# Design review: a nanobody against the sulfur carrier protein ThiS

Target, ThiS from Eubacteriales: MINVNGVPQEGCEGLSLSAVLTKLGYAESRIAVELNGQIIPRRKHLEQGVSDGDHLEVVTFVGGG

Starting nanobody (VHH): EVQLLESGGGEVQPGGSLRLSCAASGFTFSSYEMSWYRQAPGKQREWVSVITDDGLTAYAESVKGRFTISRDNAKNTLYLQMSSLRAEDTAVYYCAKLPSSAPEKGNYWGQGTLVTVKP

Structure prediction before any mutation:
Amino acid sequence: MINVNGVPQEGCEGLSLSAVLTKLGYAESRIAVELNGQIIPRRKHLEQGVSDGDHLEVVTFVGGG
Amino acid sequence: EVQLLESGGGEVQPGGSLRLSCAASGFTFSSYEMSWYRQAPGKQREWVSVITDDGLTAYAESVKGRFTISRDNAKNTLYLQMSSLRAEDTAVYYCAKLPSSAPEKGNYWGQGTLVTVKP
């Protein structure tokens, strides 16, 4: 079980970060993701794995600026 | 060799403002996402803000609306404009270069600049 924005989520362990975000309905182009206190750049989402006990914070990008 | 040098830290009263700068060298600055982190005494380093290579920005909830990240690619410089500062913003602030390719696995960090908001 992982935690996303303070909410427990099941069935995410072993998935890539990209797959987790898709499963939860996020548009990857609109968000930044912090995994266990570290921002994961968008280019790394596909290769970044998610493990039991992970904490994700999903934050919406704002317009350039 | 990647180098990141933060500056602009200092003492400020609550409600005050500071502008941090991070001078970058040793890589193609415009091609990388850049970020600010901070570490308060006795606490873990925490993310503050990120700016993408194409100019999108995101902020930790605790600083949203008060801090503005920006970059000047012509000067290879990352900025953090801090306003409405509070005692809880006291920390060493770090500039970070985010990884972009598979061999790169972690951030490159600067040495940090201390921001003290007087109680």

The site on ThiS includes a strand bearing Val59, Phe61 and Val62 that runs into a glycine tail, a loop bearing Ile39 and Pro41, and a basic helical stretch of Arg42, Arg43 and Lys44. The starting binder meets the strand and both arginines with CDR2, Pro41 with CDR1 and CDR3, and Lys44 with CDR3. Its framework residues Tyr37 and Trp47 reach target Ile39.

Every structure and binding effect here is a prediction drawn from modelled interfaces, with nothing measured. Numbering is sequential along each chain and follows no antibody scheme. All mutations are in the binder, and each variant is built on and compared with the current lead, the best design so far.

## CDR2 along the strand and tail

Asp54Gln with Gly55Thr alters two neighbours: Asp54 forms a salt bridge with target Arg42, and Gly55 shares a backbone hydrogen bond with target Gly65. When it comes to this pair, predicted binding gets worse. The variant has no reliable placement on ThiS, so its contacts are unknown. Losing the negative charge or glycine's backbone freedom could be responsible. The starting design remains the current lead.

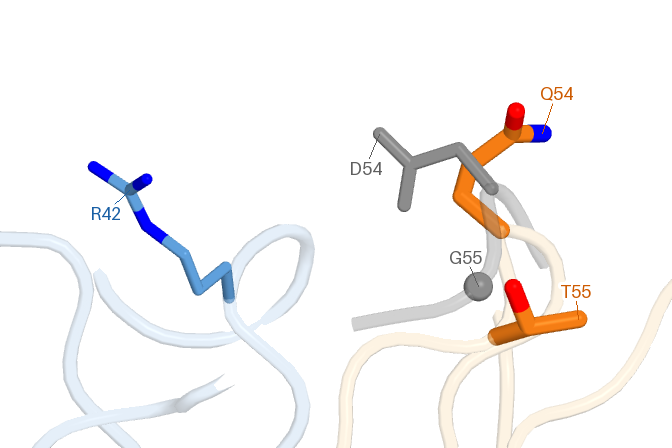
Asp54Gln and Gly55Thr beside target Arg42, with old side chains in gray, new ones in orange and target residues in blue. Each close-up shows one of several predicted models, with close polar atoms joined by dashes; a bond that most other predictions lack is treated as absent in the text.

Val50Thr with Thr57Trp replaces a valine resting on target Ile39 and a threonine whose backbone pairs with that of target Val62. In this variant, the binder's modelled hold is about the same, and neither mutation is kept. Thr50 only grazes target Ile39 and Phe61, while Trp57 retains the backbone bond and lies against target Val62 and Gly63. Packing gained at one position may offset packing lost at the other.

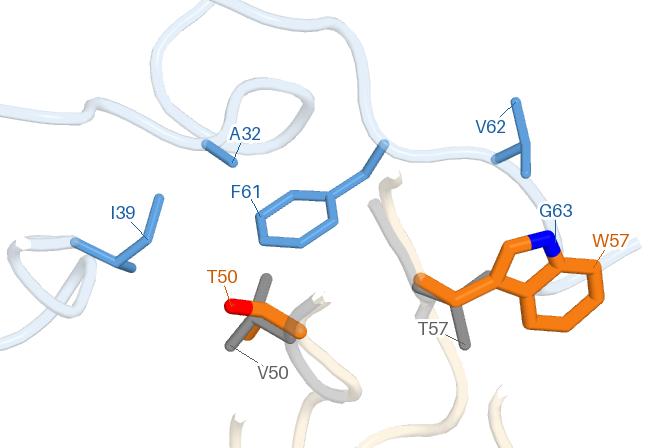
Val50Thr and Thr57Trp with target Ile39, Phe61, Val62 and Gly63.

Thr57Ala with Ser100Arg changes the same backbone-paired threonine and a CDR3 serine that brushes target Arg43 and Lys44. The variant is predicted to be affinity-enhancing and becomes the current lead. Ala57 preserves the bond to target Val62, which needs no particular side chain. Arg100 sits near target Arg43, a meeting of like charges that does not explain the gain. Elsewhere, binder Leu56 now packs against target Arg30 and binder Asn107 hydrogen-bonds to target Gln38. The benefit may therefore be indirect, and neither mutation can take sole credit.

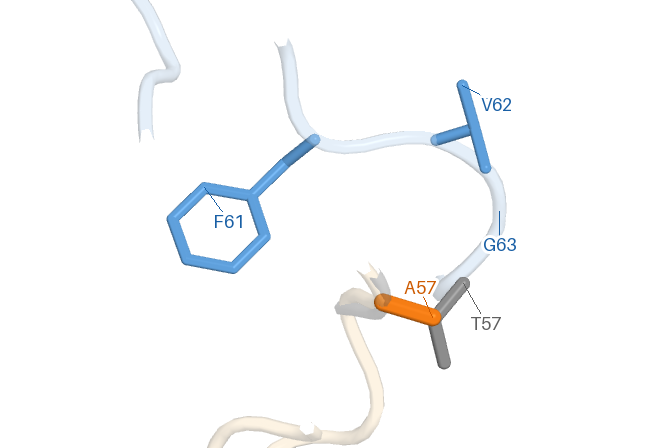
Thr57Ala with target Phe61, Val62 and Gly63.

Ser31Pro with Asp53Glu changes two residues facing target Arg43: Ser31 touches it lightly and Asp53 forms a salt bridge with it. Here, computed binding stays roughly where it was, and the current lead stands. Neither new residue keeps a lasting contact with ThiS, while binder Val50 gains packing against target Phe61. The salt bridge seems either dispensable or compensated by that packing.

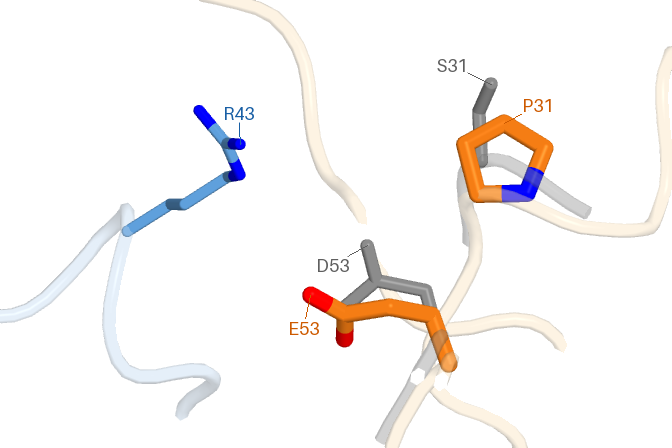
Ser31Pro and Asp53Glu with target Arg43.

Leu56Ile with Ala57Ile replaces a leucine lying against target Arg30, Phe61 and Gly64, and the alanine paired with target Val62. In this variant, the predicted hold is far weaker, and no dependable complex emerges. Isoleucine branches close to the backbone, and two in a row may distort this stretch of CDR2. Bulk or branching at position 57 alone is a poor explanation, since tryptophan and threonine both fit there.

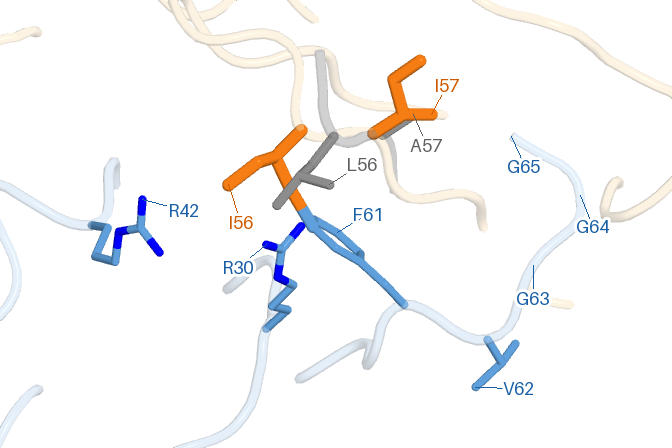
Leu56Ile and Ala57Ile with target Arg30, Phe61, Val62 and Gly64.

## Around Pro41 and the basic helix

Glu33Asp with Asp53Tyr shortens a CDR1 residue that rests on target Pro41 and replaces the acid paired with target Arg43. The variant is predicted to be strongly affinity-lowering, and its position on ThiS is uncertain. Aspartate may fall short of the proline, or tyrosine may fit poorly beside the helix, but the two effects cannot be separated.

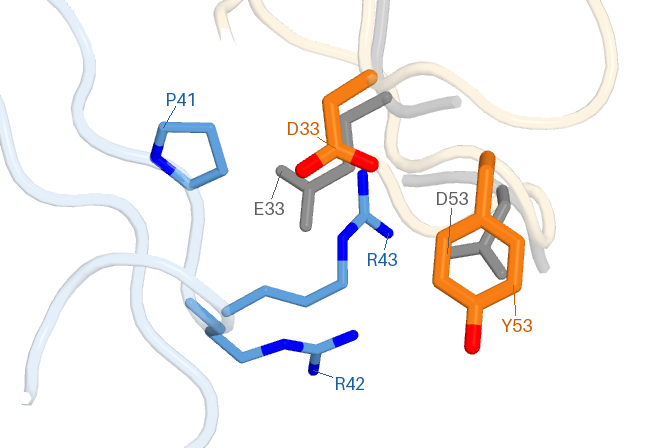
Glu33Asp and Asp53Tyr with target Pro41, Arg42 and Arg43.

Ser31Ile with Arg100Lys alters the serine that skims target Arg43 and the binder arginine close to that same residue. With these mutations, modelled binding gets worse, and there is no trustworthy structure to inspect. Lysine preserves the positive charge, so the cause may be the loss of arginine's broad, flat end or the added hydrophobic bulk at position 31.

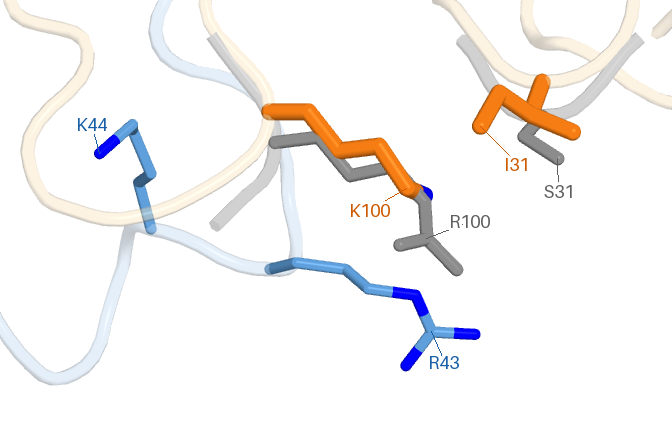
Ser31Ile and Arg100Lys with target Arg43 and Lys44.

Glu33Leu with Ala58Gln changes the residues packed against target Pro41 and Phe61, respectively. In this variant, the binder's expected hold is much weaker, with no clear binding arrangement. Glutamine may be too long and polar for the space that alanine's methyl group occupies beside the aromatic ring. Removing the acid at position 33 may also contribute.

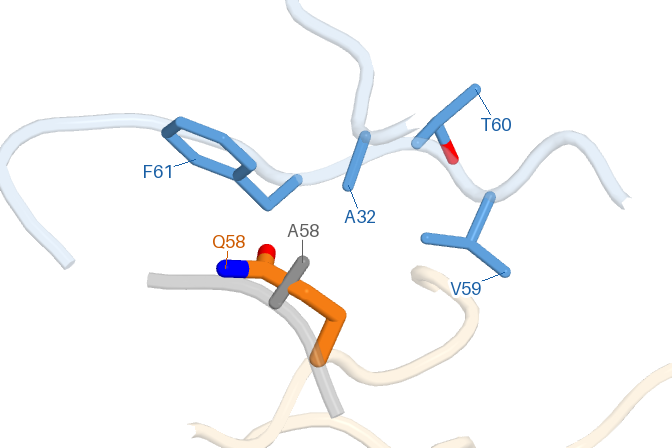
Ala58Gln with target Ala32, Val59, Thr60 and Phe61.

Ala57Thr with Arg100Asp restores the original residue opposite target Val62 and reverses the charge near target Arg43. The variant is computed to be sharply affinity-lowering and cannot be placed with confidence. An acid beside a target arginine looks attractive on paper, yet suspicion falls mainly on Asp100, because the starting interface accommodates Thr57. Position 100 may matter more for loop shape or packing than for charge pairing.

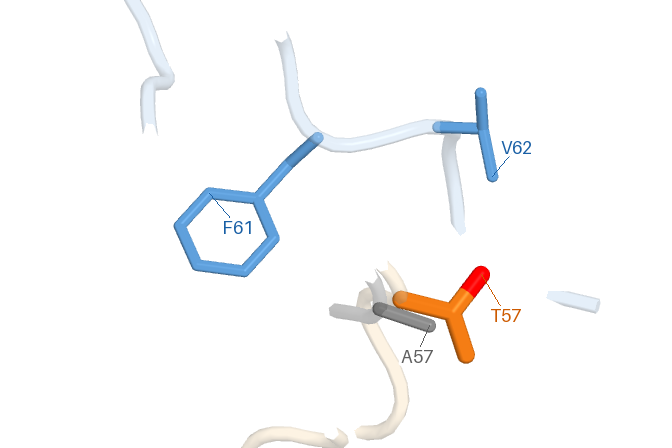
Ala57Thr with target Phe61 and Val62.

Glu33Asp with Arg100Asp puts aspartate in place of both the glutamate on target Pro41 and the arginine near target Arg43. When it comes to this combination, predicted binding gets far worse, and the contacts are unresolved. Each mutation has now appeared in two large losses, which suggests that a short acid suits neither position, although neither is tested alone.

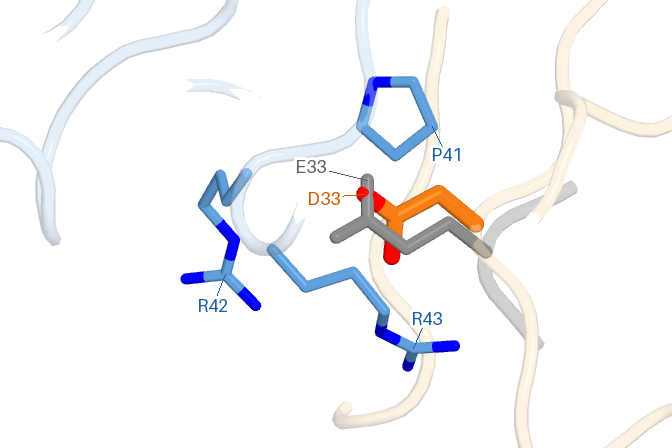
Glu33Asp with target Pro41, Arg42 and Arg43.

## The Phe61 face and the Lys44 edge

Leu56Glu with Ala102Thr replaces the leucine against target Arg30, Phe61 and Gly64, and an alanine just within reach of target Lys44 and Glu47. In this variant, the modelled hold is essentially unchanged, so the current lead still carries only Thr57Ala and Ser100Arg. Glu56 keeps the packing, adding a salt bridge to target Arg30 and a hydrogen bond to the backbone of target Gly65. The Thr102 backbone bonds to target Lys44. These polar contacts may only repay the cost of stripping water from the groups involved.

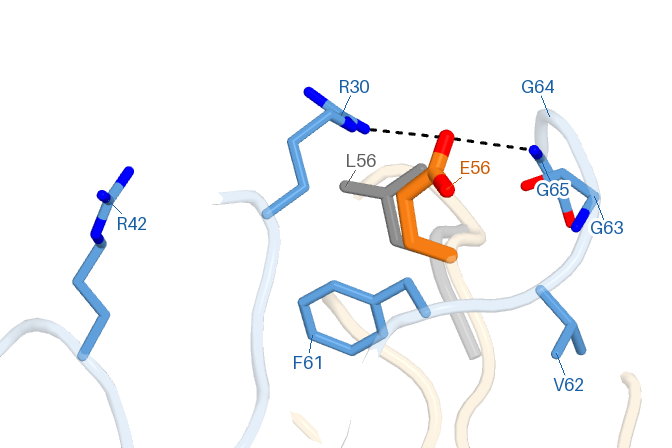
Leu56Glu with target Arg30, Phe61, Gly64 and Gly65.

Ala57Arg with Pro99Thr changes the backbone partner of target Val62 and a proline nestled against target Pro41 and Lys44. The variant is predicted to be heavily affinity-lowering, with no credible bound structure. Losing proline may loosen CDR3, and arginine adds positive charge near an already basic site. Either could account for the result.

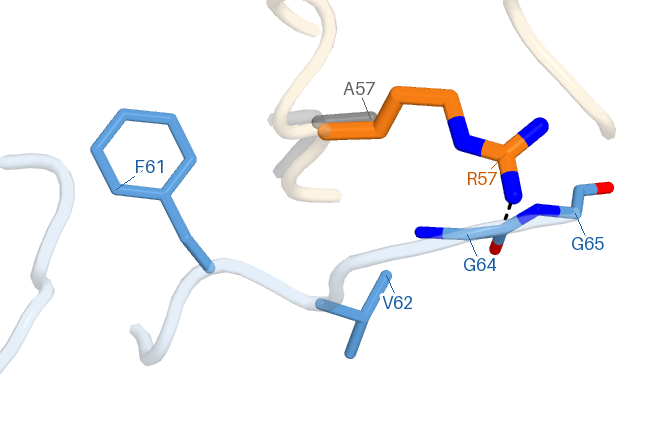
Ala57Arg with target Phe61, Val62, Gly64 and Gly65.

Val50Glu with Asp53Pro replaces the valine on target Ile39 and the aspartate bridged to target Arg43. For this pair, computed binding gets much worse, and the binder finds no well-defined position. Burying a charge against isoleucine is likely to be costly, and proline could also bend the CDR2 backbone unfavorably.

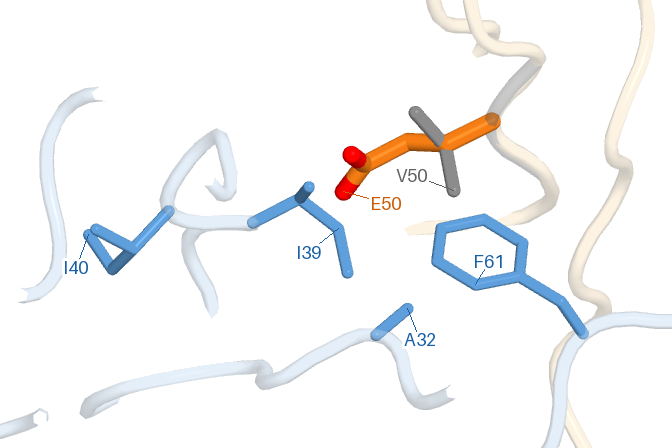
Val50Glu laid onto the current lead's pose, with target Ala32, Ile39, Ile40 and Phe61.

Ala58Trp, on its own, enlarges the small residue against target Phe61. In this variant, the predicted hold is far weaker. No reliable contacts are available, but the loss belongs to this one mutation. Together with the variant containing Ala58Gln, it suggests that there is little room between position 58 and the target strand.

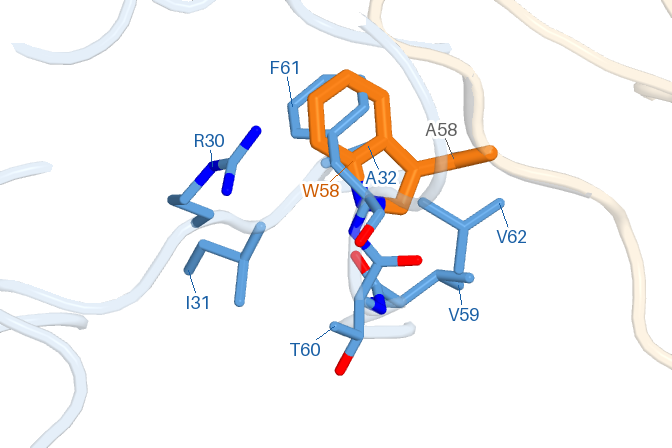
Ala58Trp laid onto the current lead's pose, with target Ala32, Val59, Thr60 and Phe61.

Asp53Gln with Leu56Gly neutralizes the partner of target Arg43 and removes the side chain lying against target Arg30, Phe61 and Gly64. The variant is expected to be strongly affinity-lowering, and its binding geometry is undetermined. Glycine would leave the aromatic ring less covered and make CDR2 more flexible, while the lost charge may add to the cost.

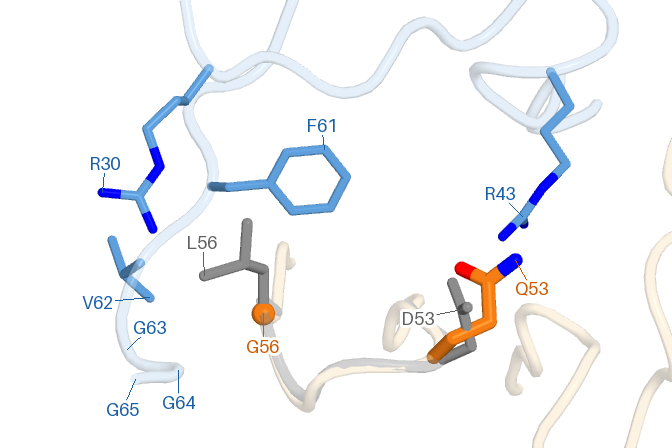
Asp53Gln and Leu56Gly laid onto the current lead's pose, with target Arg30, Arg43, Phe61 and Gly64.

Glu104Gln swaps an acid for an amide of similar size at a CDR3 residue whose backbone hydrogen-bonds to target Lys44. With this single mutation, predicted binding gets far worse, and no convincing complex results. The backbone bond does not explain this, since glutamine could make it too. The negative charge may attract the target's basic helix or help to hold CDR3 in shape.

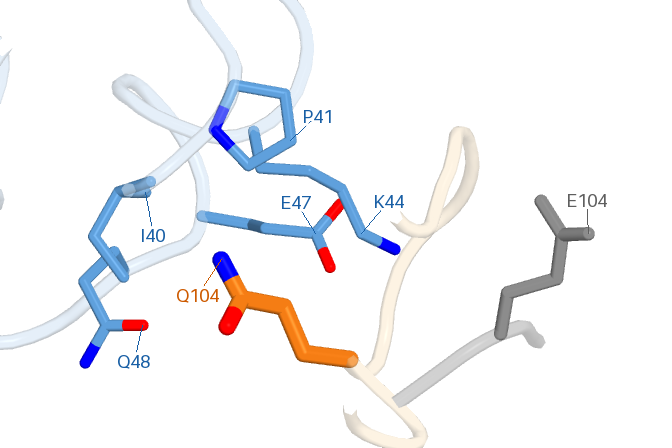
Glu104Gln laid onto the current lead's pose, with target Pro41, Lys44, Glu47 and Gln48.

## Between Arg42 and the strand

Asp53Glu with Gly55Leu lengthens the acid paired with target Arg43 and adds a side chain to a glycine that, in the current lead, only skims target Gly64. In this variant, the binder's modelled hold is stronger, and both mutations are carried forward. Glu53 forms salt bridges with target Arg42 and Arg43, Leu55 lightly touches target Val62, and binder Tyr37 loses its packing against target Gln38. Glutamate's longer reach is a plausible reason. However, Asp53Glu brings neither these bridges nor a gain when paired with Ser31Pro, so its effect may depend on context, and Leu55 may contribute.

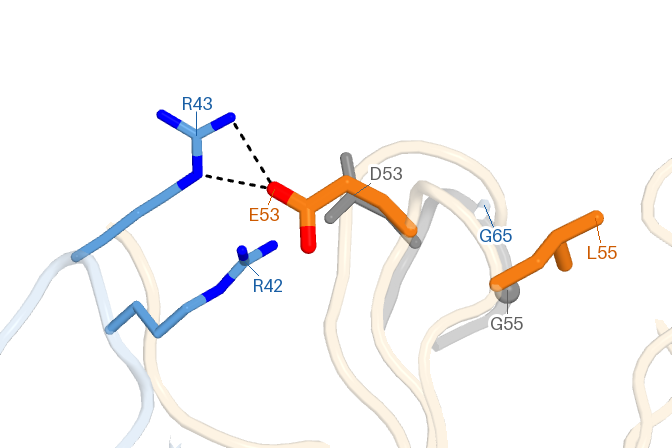
Asp53Glu and Gly55Leu with target Arg42, Arg43 and Gly65.

Glu33Trp replaces a glutamate that now rests on target Pro41, forms a salt bridge with target Arg42 and hydrogen-bonds to that arginine's backbone. The variant is predicted to be affinity-enhancing and becomes the current lead. Trp33 packs against target Ile39, Pro41, Arg42 and Phe61. Binder Thr52 and Asp54 lose their packing and salt bridge, respectively, with target Arg42, and binder Glu53 loses its bridge to target Arg43. A broad ring spanning the target's loop and strand appears to be worth more than these interactions. The smaller aspartate and leucine tried here would probably not cover that span.

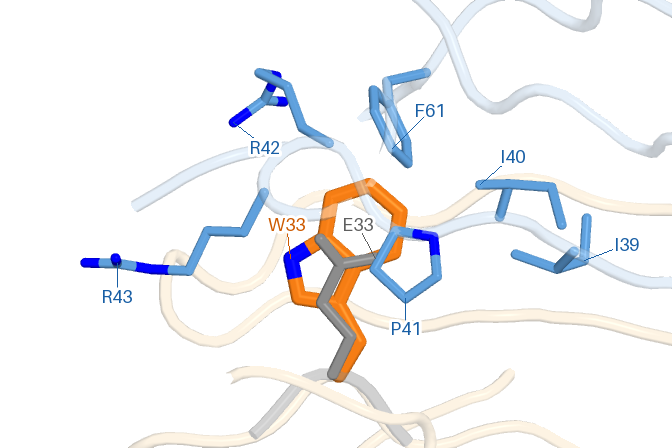
Glu33Trp with target Ile39, Pro41, Arg42 and Phe61.

Leu56Glu with Ala102Leu changes a leucine now packed against target Phe61 and the alanine at the fringe of target Lys44 and Glu47. When it comes to this pair, computed binding gets worse, and neither mutation is kept. Glu56 stays on target Phe61 and adds packing and a salt bridge with target Arg30, while Leu102 lies against target Glu47. The added contacts do not explain the loss, though shielding either acid from water could carry a cost.

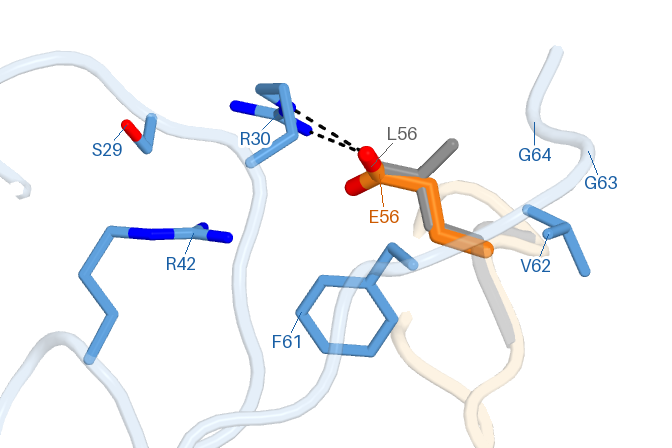
Leu56Glu with target Ser29, Arg30, Phe61 and Gly64.

## The whole interface

The best design overall: EVQLLESGGGEVQPGGSLRLSCAASGFTFSSYWMSWYRQAPGKQREWVSVITEDLLAAYAESVKGRFTISRDNAKNTLYLQMSSLRAEDTAVYYCAKLPRSAPEKGNYWGQGTLVTVKP

It carries Glu33Trp, Asp53Glu, Gly55Leu, Thr57Ala and Ser100Arg. It is predicted to bind far better than the starting nanobody, with moderate confidence in the modelled interface. Of these mutations, only Glu33Trp is tested in isolation.

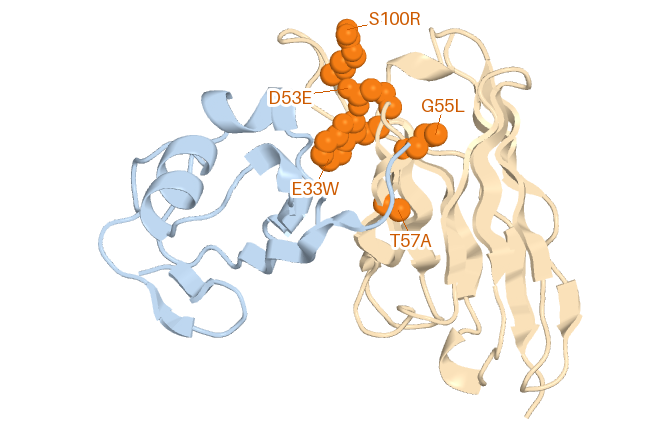
The whole final complex, with ThiS in pale blue, the binder in pale orange and side chains that differ from the start as orange spheres.

The predictions favor a binder that covers target Ile39, Pro41, Val59 and Phe61 with closely fitted, largely nonpolar side chains. Tryptophan at binder position 33 is the best-supported choice, within a surface that includes Trp47, Val50, Thr52, Leu56, Leu98, Pro99 and a small residue at 58. Hydrogen bonds frame this patch: binder Ala57 pairs with the backbone of target Val62, binder Tyr37 and Asn107 engage target Ile39 and Gln38, and the backbones of binder Ser101 and Glu104 meet target Lys44.

Near the basic helix, the predictions favor keeping glutamate at binder position 104. On the weaker evidence of paired mutations, they also favor Glu53 with Leu55, and Ala57 with Arg100, which packs against target Arg43 in the best design despite their shared charge.

The clearest things to avoid in the binder are bulk at 58 and loss of the acid at 104. Aspartate at 33 or 100, a charge at 50, glycine at 56 and replacement of Pro99 are also suspect, though each appears only alongside another mutation. Extra salt bridges are an unreliable guide: the one from Glu56 to target Arg30 accompanies no predicted gain in either variant, whereas broader packing at position 33 improves predicted binding even as salt bridges disappear.